# A nanobody against a GIY-YIG nuclease family protein

The nanobody covers a short strand, the loop leading into it, two helical patches and a loop near the C-terminus of its target, a GIY-YIG nuclease family protein from Roseivirga pacifica. All structures and changes in binding described here are predictions, not measurements.

Target sequence: MFFVYVLVSKVDLSTYVGFTSDLEARLKRHNAGETKSLRSKIPLVIAYYEAYRTQEMAIAREQELKKNRSAKERLFNRIFPNGPFV

Starting nanobody: QVQLVESGGGLVQAGGSLTLSCVASGRTLSTFGIGWFRQAPGKEREFVAAISVNGASINYADSVKGRFTISRDDAKNTVYLQMNSLKPEETAVYYCAASWSGIDPDDPDEYDYWGQGTQVTVSS

Co-folded model of the target and the binder:
């Protein structure tokens, strides 16, 4: 299984979209500071994930959420109706 | 959907002050990180200031640090940009922008919604 996930920062409630084959390992690496743009946002939690059977499906969904405002809006309205939270 | 409206622009003498306001319709501003950008004629849009969803992270462009203050009042559904000690080179259209994410607040590509802009003119 391949996952597309949304993180929320405990510091400032900023959000991040990524994909991985291992959610727990990937979250640990984010919280260890391995993603430069997220270092000031640690600690991070997983707020949402979707599971796909192929890597290609997960990559396509991640790109859709990053590039398509309507897709991002529809998801974020559903999972964050009153804004991001931890 | 979400619409942002800036106000408070106008003509001011160099060294003067203005307060810009940004109000949202469609959703409350408490949903978003908010940024201010400006664009002078013939120049690219430039980051000015940003405030996170909960106000815990605030960022300023180096050129405005110590003179500009961004704040939010979620009860009034408004974000403010207080601009002090204004300089003629700060003459521009100022835009309010809203982001679901807020990770790279100085990157305009991180913003999902944009206002129409308000003109600020600083005379020497």
């Amino acid at each position: 299984m391949f996952f597309v996930y949304v993180l929320v920062s405990k510091v400032d409630l900023s959000t991040y979209v990524g994909f991985t084959s291992d959610l727990e390992a990937r979250l640990k690496r984010h919280n260890a500071g391995e993603t430069k743009s997220l270092r000031s946002k640690i600690p991070l939690v997983i707020a949402y994930y979707e599971a796909y059977r192929t890597q290609e499906m997960a990559i396509a969904r991640e790109q859709e959420l990053k590039k398509n405002r309507s897709a991002k809006e529809r998801l974020f309205n559903r999972i964050f109706p009153n804004g991001p939270f931890v | 959907q979400v619409q942002l409206v800036e106000s408070g622009g106008g003509l001011v003498q160099a060294g003067g002050s203005l307060t810009l306001s940004c109000v949202a319709s469609g959703r409350t501003l408490s949903t978003f990180g908010i940024g201010w950008f400006r664009q002078a004629p013939g120049k690219e849009r430039e980051f000015v200031a940003a405030i996170s969803v909960n106000g815990a992270s605030i960022n300023y462009a180096d050129s405005v640090k110590g003179r500009f203050t961004i704040s939010r009042d979620d009860a009034k559904n408004t974000v403010y940009l207080q601009m002090n000690s204004l300089k003629p080179e700060e003459t521009a259209v100022y835009y309010c922008a809203a982001s679901w994410s807020g990770i790279d607040p100085d990157d305009p590509d991180e913003y999902d919604y944009w206002g129409q802009g308000t003109q600020v003119t600083v005379s020497s």

Numbering is sequential along each chain, with no antibody scheme applied. Initially, CDR1 reaches target N77 and the C-terminal loop, CDR2 surrounds target D12, and CDR3 runs along target T15 while contacting both helical patches. Each mutant is made from the current lead, the best nanobody so far, and compared with it.

## CDR1 and the target's C-terminal loop

Together, S30R, T31S and I34M are predicted to boost binding. R30 gains a light touch on target N82, G83 and P84, S31 only grazes the loop that threonine packed against, and position 34 stays out of contact. Binder R27 loses its hydrogen bond to the target P81 backbone. These contacts do not readily explain the gain, but all three substitutions carry forward.

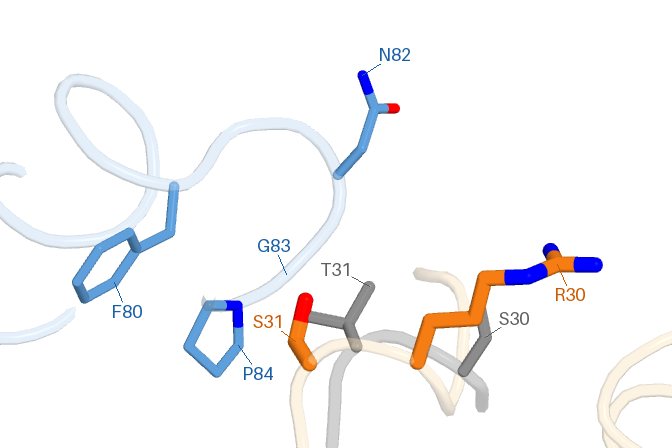
T31S and S30R beside target F80, N82, G83 and P84, with old side chains gray, new ones orange and target residues blue. In every panel, a dashed line is a polar contact in that particular model; the text follows the consensus of the predictions, so the two can differ.

## Around target D12 and K41

With R30L, S52R and G102P, the modelled interaction gets much weaker, and no reliable binding pose emerges. In the current lead, S52 packs against target D12 and the G102 backbone hydrogen-bonds to target K41. Arginine may crowd the first site, or proline may distort the backbone at the second.

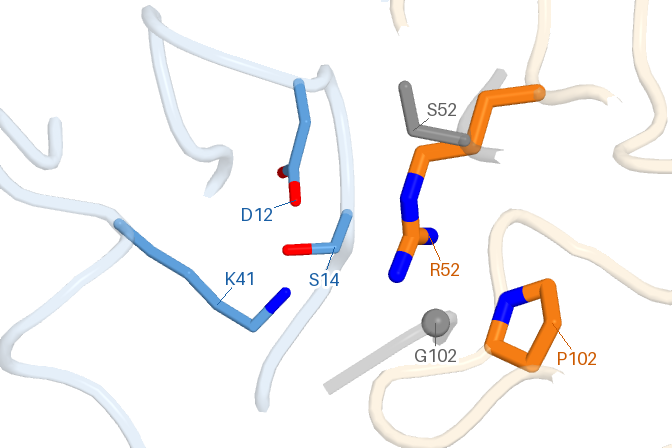
S52R and G102P with target D12, S14 and K41.

The mutant carrying A56F, G102E and D104N underperforms in silico. F56 trades alanine's packing on target D12 for a glancing contact with V11. E102 loses the backbone hydrogen bond to target K41 and forms no salt bridge despite its complementary charge. Either loss could matter, while position 104 still just brushes target S37.

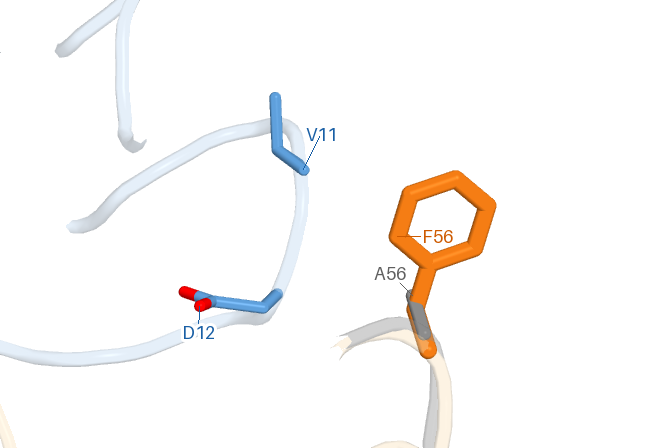
A56F beside target V11 and D12.

## The target strand and its flanks

S31M, W100F and I103Y are predicted to destabilize the complex greatly. M31 makes only light contacts, and F100 keeps those of tryptophan. Suspicion falls on position 103: isoleucine nestles against target S14, T15, Y16, S37, L38 and K41, whereas tyrosine retains only Y16, S37 and L38. A flat ring may fit here less well than a branched aliphatic chain.

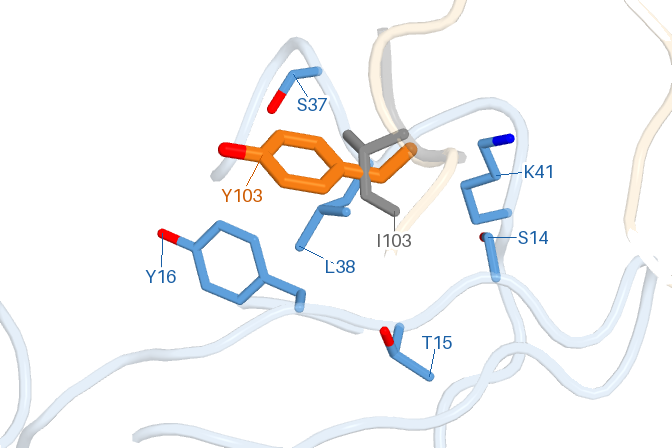
I103Y among target S14, T15, Y16, S37, L38 and K41.

Combining S31T, V53W and I103Y is predicted to diminish binding sharply, and the nanobody cannot be placed with confidence. Tyrosine is again suspect, although tryptophan may also be too large for the spot where binder V53 meets target L13 and P84.

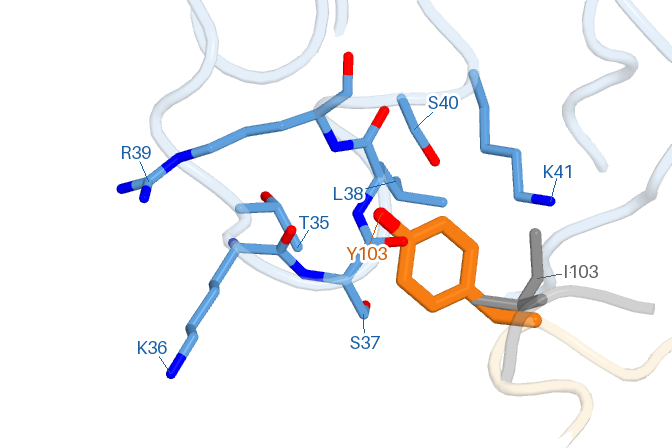
I103Y laid onto the earlier design's pose, beside target residues T35 through K41.

The modelled interaction gets weaker with S31R, V53A and G102F. R31 packs against target F80, G83 and P84, the F102 backbone adds a hydrogen bond to target S14, and binder D112 gains a salt bridge to target K72. Against that, A53 loses target P84. That loss or strain at the former glycine may outweigh the additions, but the contacts leave it unsettled.

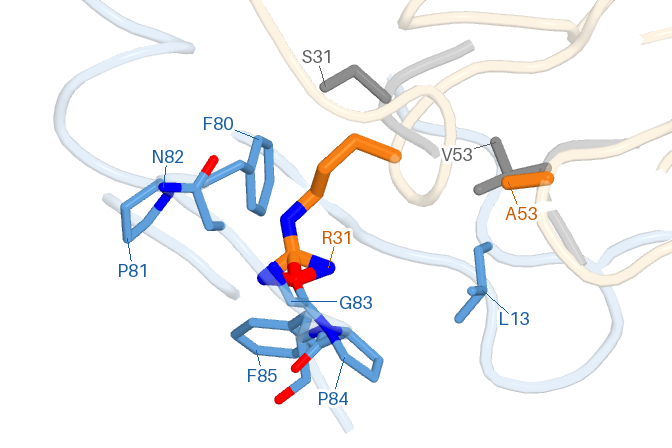
S31R and V53A with target L13 and F80 through F85.

S31F, W100Y and D112E leave predicted binding essentially unchanged, so the current lead stays. F31 lies against target P81, N82 and G83. Y100 keeps tryptophan's contacts and adds a hydrogen bond to target E73, while the longer E112 packs against target R69 and forms a salt bridge with K72. Binder R30 and S101 also gain hydrogen bonds. The cost of desolvating polar groups may cancel these gains.

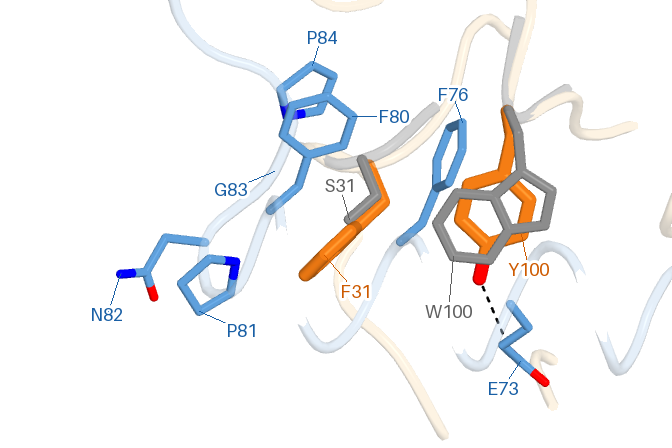
W100Y and S31F with target E73, F76 and F80 through P84.

A mutant with V53N, I103S and D112E underperforms in silico. E112 again pairs with target K72, but N53 loses target P84, and S103 replaces isoleucine's broad packing with a hydrogen bond to the target T15 backbone. Polar contacts seem a poor exchange for this nonpolar packing.

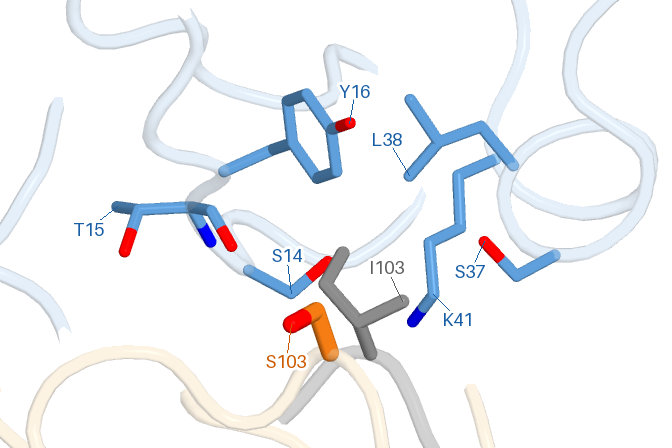
I103S among target S14, T15, Y16, S37, L38 and K41.

## CDR1 and CDR2 on the target loops

L29I, G33A and S57T are predicted to stabilize the complex, and this mutant becomes the current lead. T57 keeps a hydroxyl and, like serine, both hydrogen-bonds to and packs against target D12. Positions 29 and 33 make no persistent target contact before or after, and binder I103 loses its packing on target Y16. The contacts do not explain the gain; better internal support for the binder's loops is one possibility.

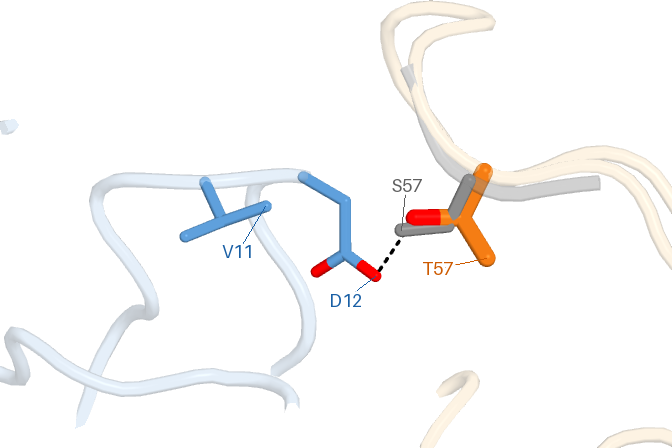
S57T beside target V11 and D12.

With S31R, A56R and G102F, the nanobody underperforms badly in silico. R31 hydrogen-bonds to target N77 and the P81 backbone, but binder R27 loses its bonds to target N77 and F80, suggesting that the arginines compete. R56 gives up packing on target D12, and binder V53 loses target P84. Backbone hydrogen bonds from F102 to target S14 and K41 apparently cannot compensate.

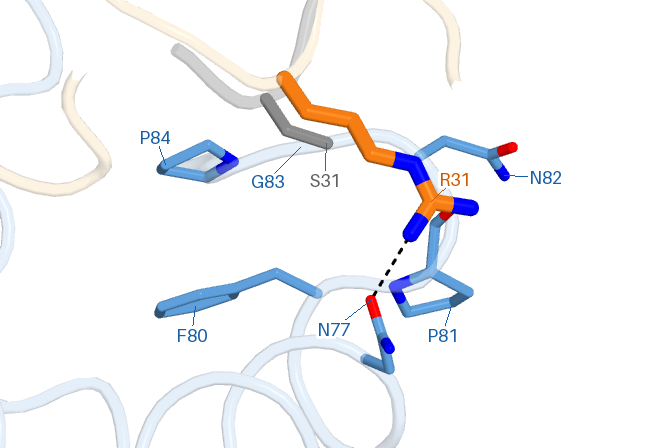
S31R with target N77 and F80 through P84.

S31L, S52H and Y113F are predicted to diminish binding severely, leaving no trustworthy pose. Phenylalanine lacks the hydroxyl with which Y113 hydrogen-bonds to target E73, and histidine adds bulk where the small S52 meets target D12. Either is a plausible cause, though L31 cannot be cleared.

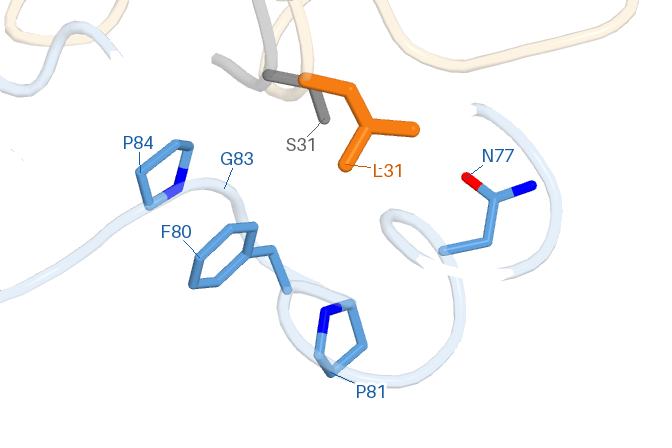
S31L beside target N77, F80, P81, G83 and P84.

## Target T15 and the helix bearing N77

The modelled interaction becomes far weaker with R27F, S101F and I103F, and the binding geometry is uncertain. F27 cannot reproduce arginine's hydrogen bonds to target N77 and the F80 backbone. The new CDR3 rings may also disturb the backbone pairing of S101 with target T15 and overfill the space that I103 occupies.

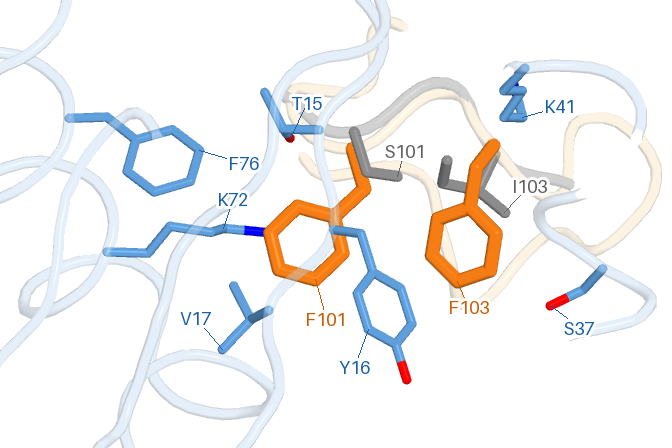
I103F and S101F with target T15, Y16, V17, S37, K41, K72 and F76.

R27A, S101D and G102L are predicted to destabilize the complex markedly, again without a dependable pose. Alanine has no polar side chain to offer target N77, while the other substitutions put charge and bulk where CDR3 closely follows the target strand. Their effects cannot be separated.

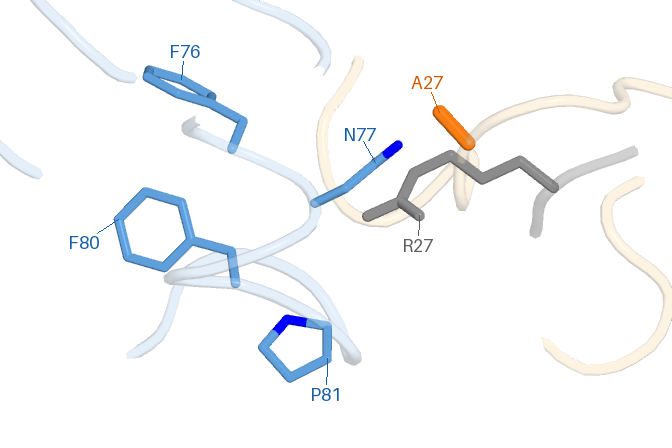
R27A beside target F76, N77, F80 and P81.

The combination of R27K, W100Y and D104N outperforms the current lead in silico and replaces it. K27 keeps only the hydrogen bond to target N77, Y100 preserves the backbone bond to target T15 and the packing on K72, E73 and F76, and N104 still skims target S37. Elsewhere, binder S101 and G102 gain hydrogen bonds to target T15 and K41 respectively, and binder D112 forms a salt bridge with target K72. CDR3 may be seated better, though no single substitution can take the credit.

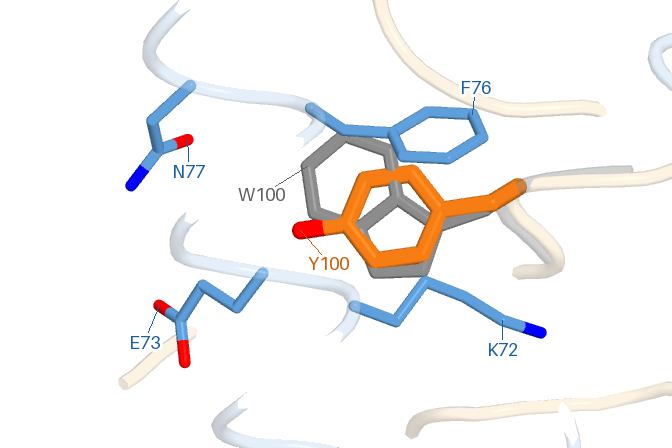
W100Y against target K72, E73, F76 and N77.

## The target's L38 patch and D12 loop

R30K, V53I and I103R make the modelled interaction much weaker. K30 and I53 keep their predecessors' contacts. R103 hydrogen-bonds to target S37 and packs against Y16 and L38, but abandons S14, T15 and K41; its length and positive charge may be unwelcome near that lysine. Binder A56 also loses its packing on target D12, and binder S101 loses a hydrogen bond to target T15.

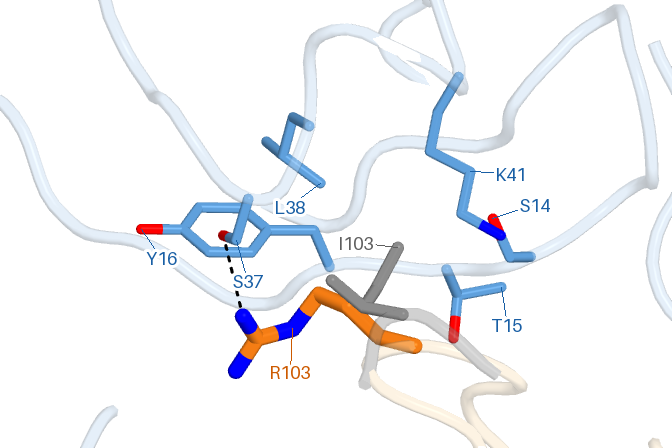
I103R among target S14, T15, Y16, S37, L38 and K41.

Introducing A56F, T57I and Y113F is predicted to diminish binding greatly, with no convincing pose to inspect. The mutant lacks the hydroxyls that hydrogen-bond to target D12 and E73, and it adds a ring where alanine packs against that aspartate. Any of these could contribute.

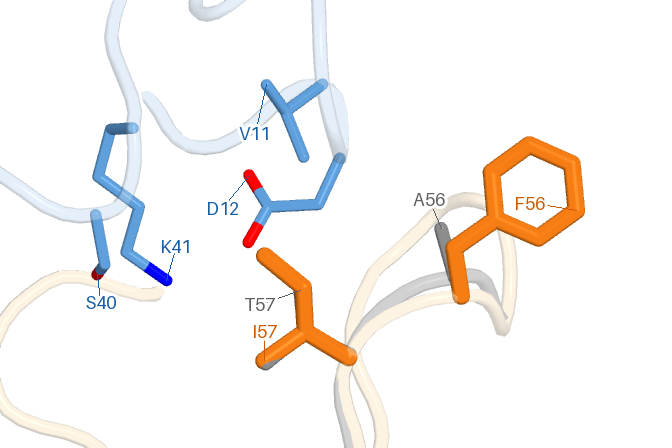
T57I and A56F laid onto the earlier design's pose, with target V11, D12, S40 and K41.

## The whole interface

The best design carries R27K, L29I, S30R, T31S, G33A, I34M, S57T, W100Y and D104N. It far outperforms the starting nanobody in silico, and its interface is predicted with confidence.

Final nanobody: QVQLVESGGGLVQAGGSLTLSCVASGKTIRSFAMGWFRQAPGKEREFVAAISVNGATINYADSVKGRFTISRDDAKNTVYLQMNSLKPEETAVYYCAASYSGINPDDPDEYDYWGQGTQVTVSS

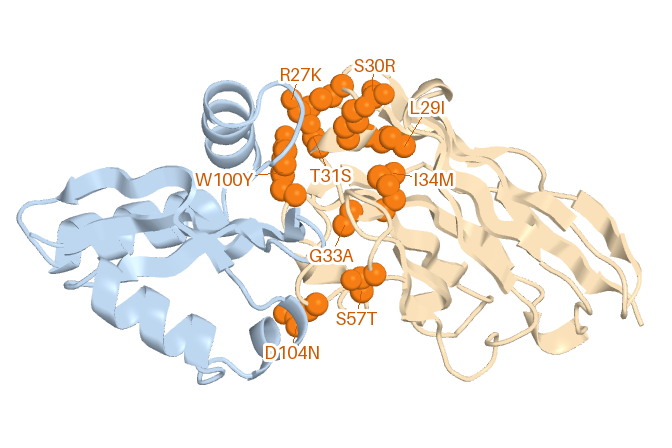
The final complex, with the target pale blue, the binder pale orange and side chains that differ from the start as orange spheres.

The predictions favor a CDR3 that follows the target strand through small residues, S101 and G102, with an aromatic at 100 against target K72, E73 and F76. They favor isoleucine at 103, between target T15 and L38: every mutant with an aromatic, serine or arginine there falls behind. An acidic residue at 112 suits target K72, and tyrosine at 113 supplies a hydroxyl for target E73.

In CDR2, the predictions favor compact residues around target V11, D12 and L13: binder S52, V53, N54 and A56, plus a hydroxyl at 57. In CDR1, they favor lysine or arginine at 27 to reach target N77.

Because substitutions are always tested in groups, these preferences are inferences. They argue against bulk at binder positions 52, 56, 101 and 102, and against removing the hydroxyls at 57 and 113. Extra contacts alone do not reliably improve predicted binding; the gains come with mostly conservative substitutions that preserve the central packing and backbone pairing.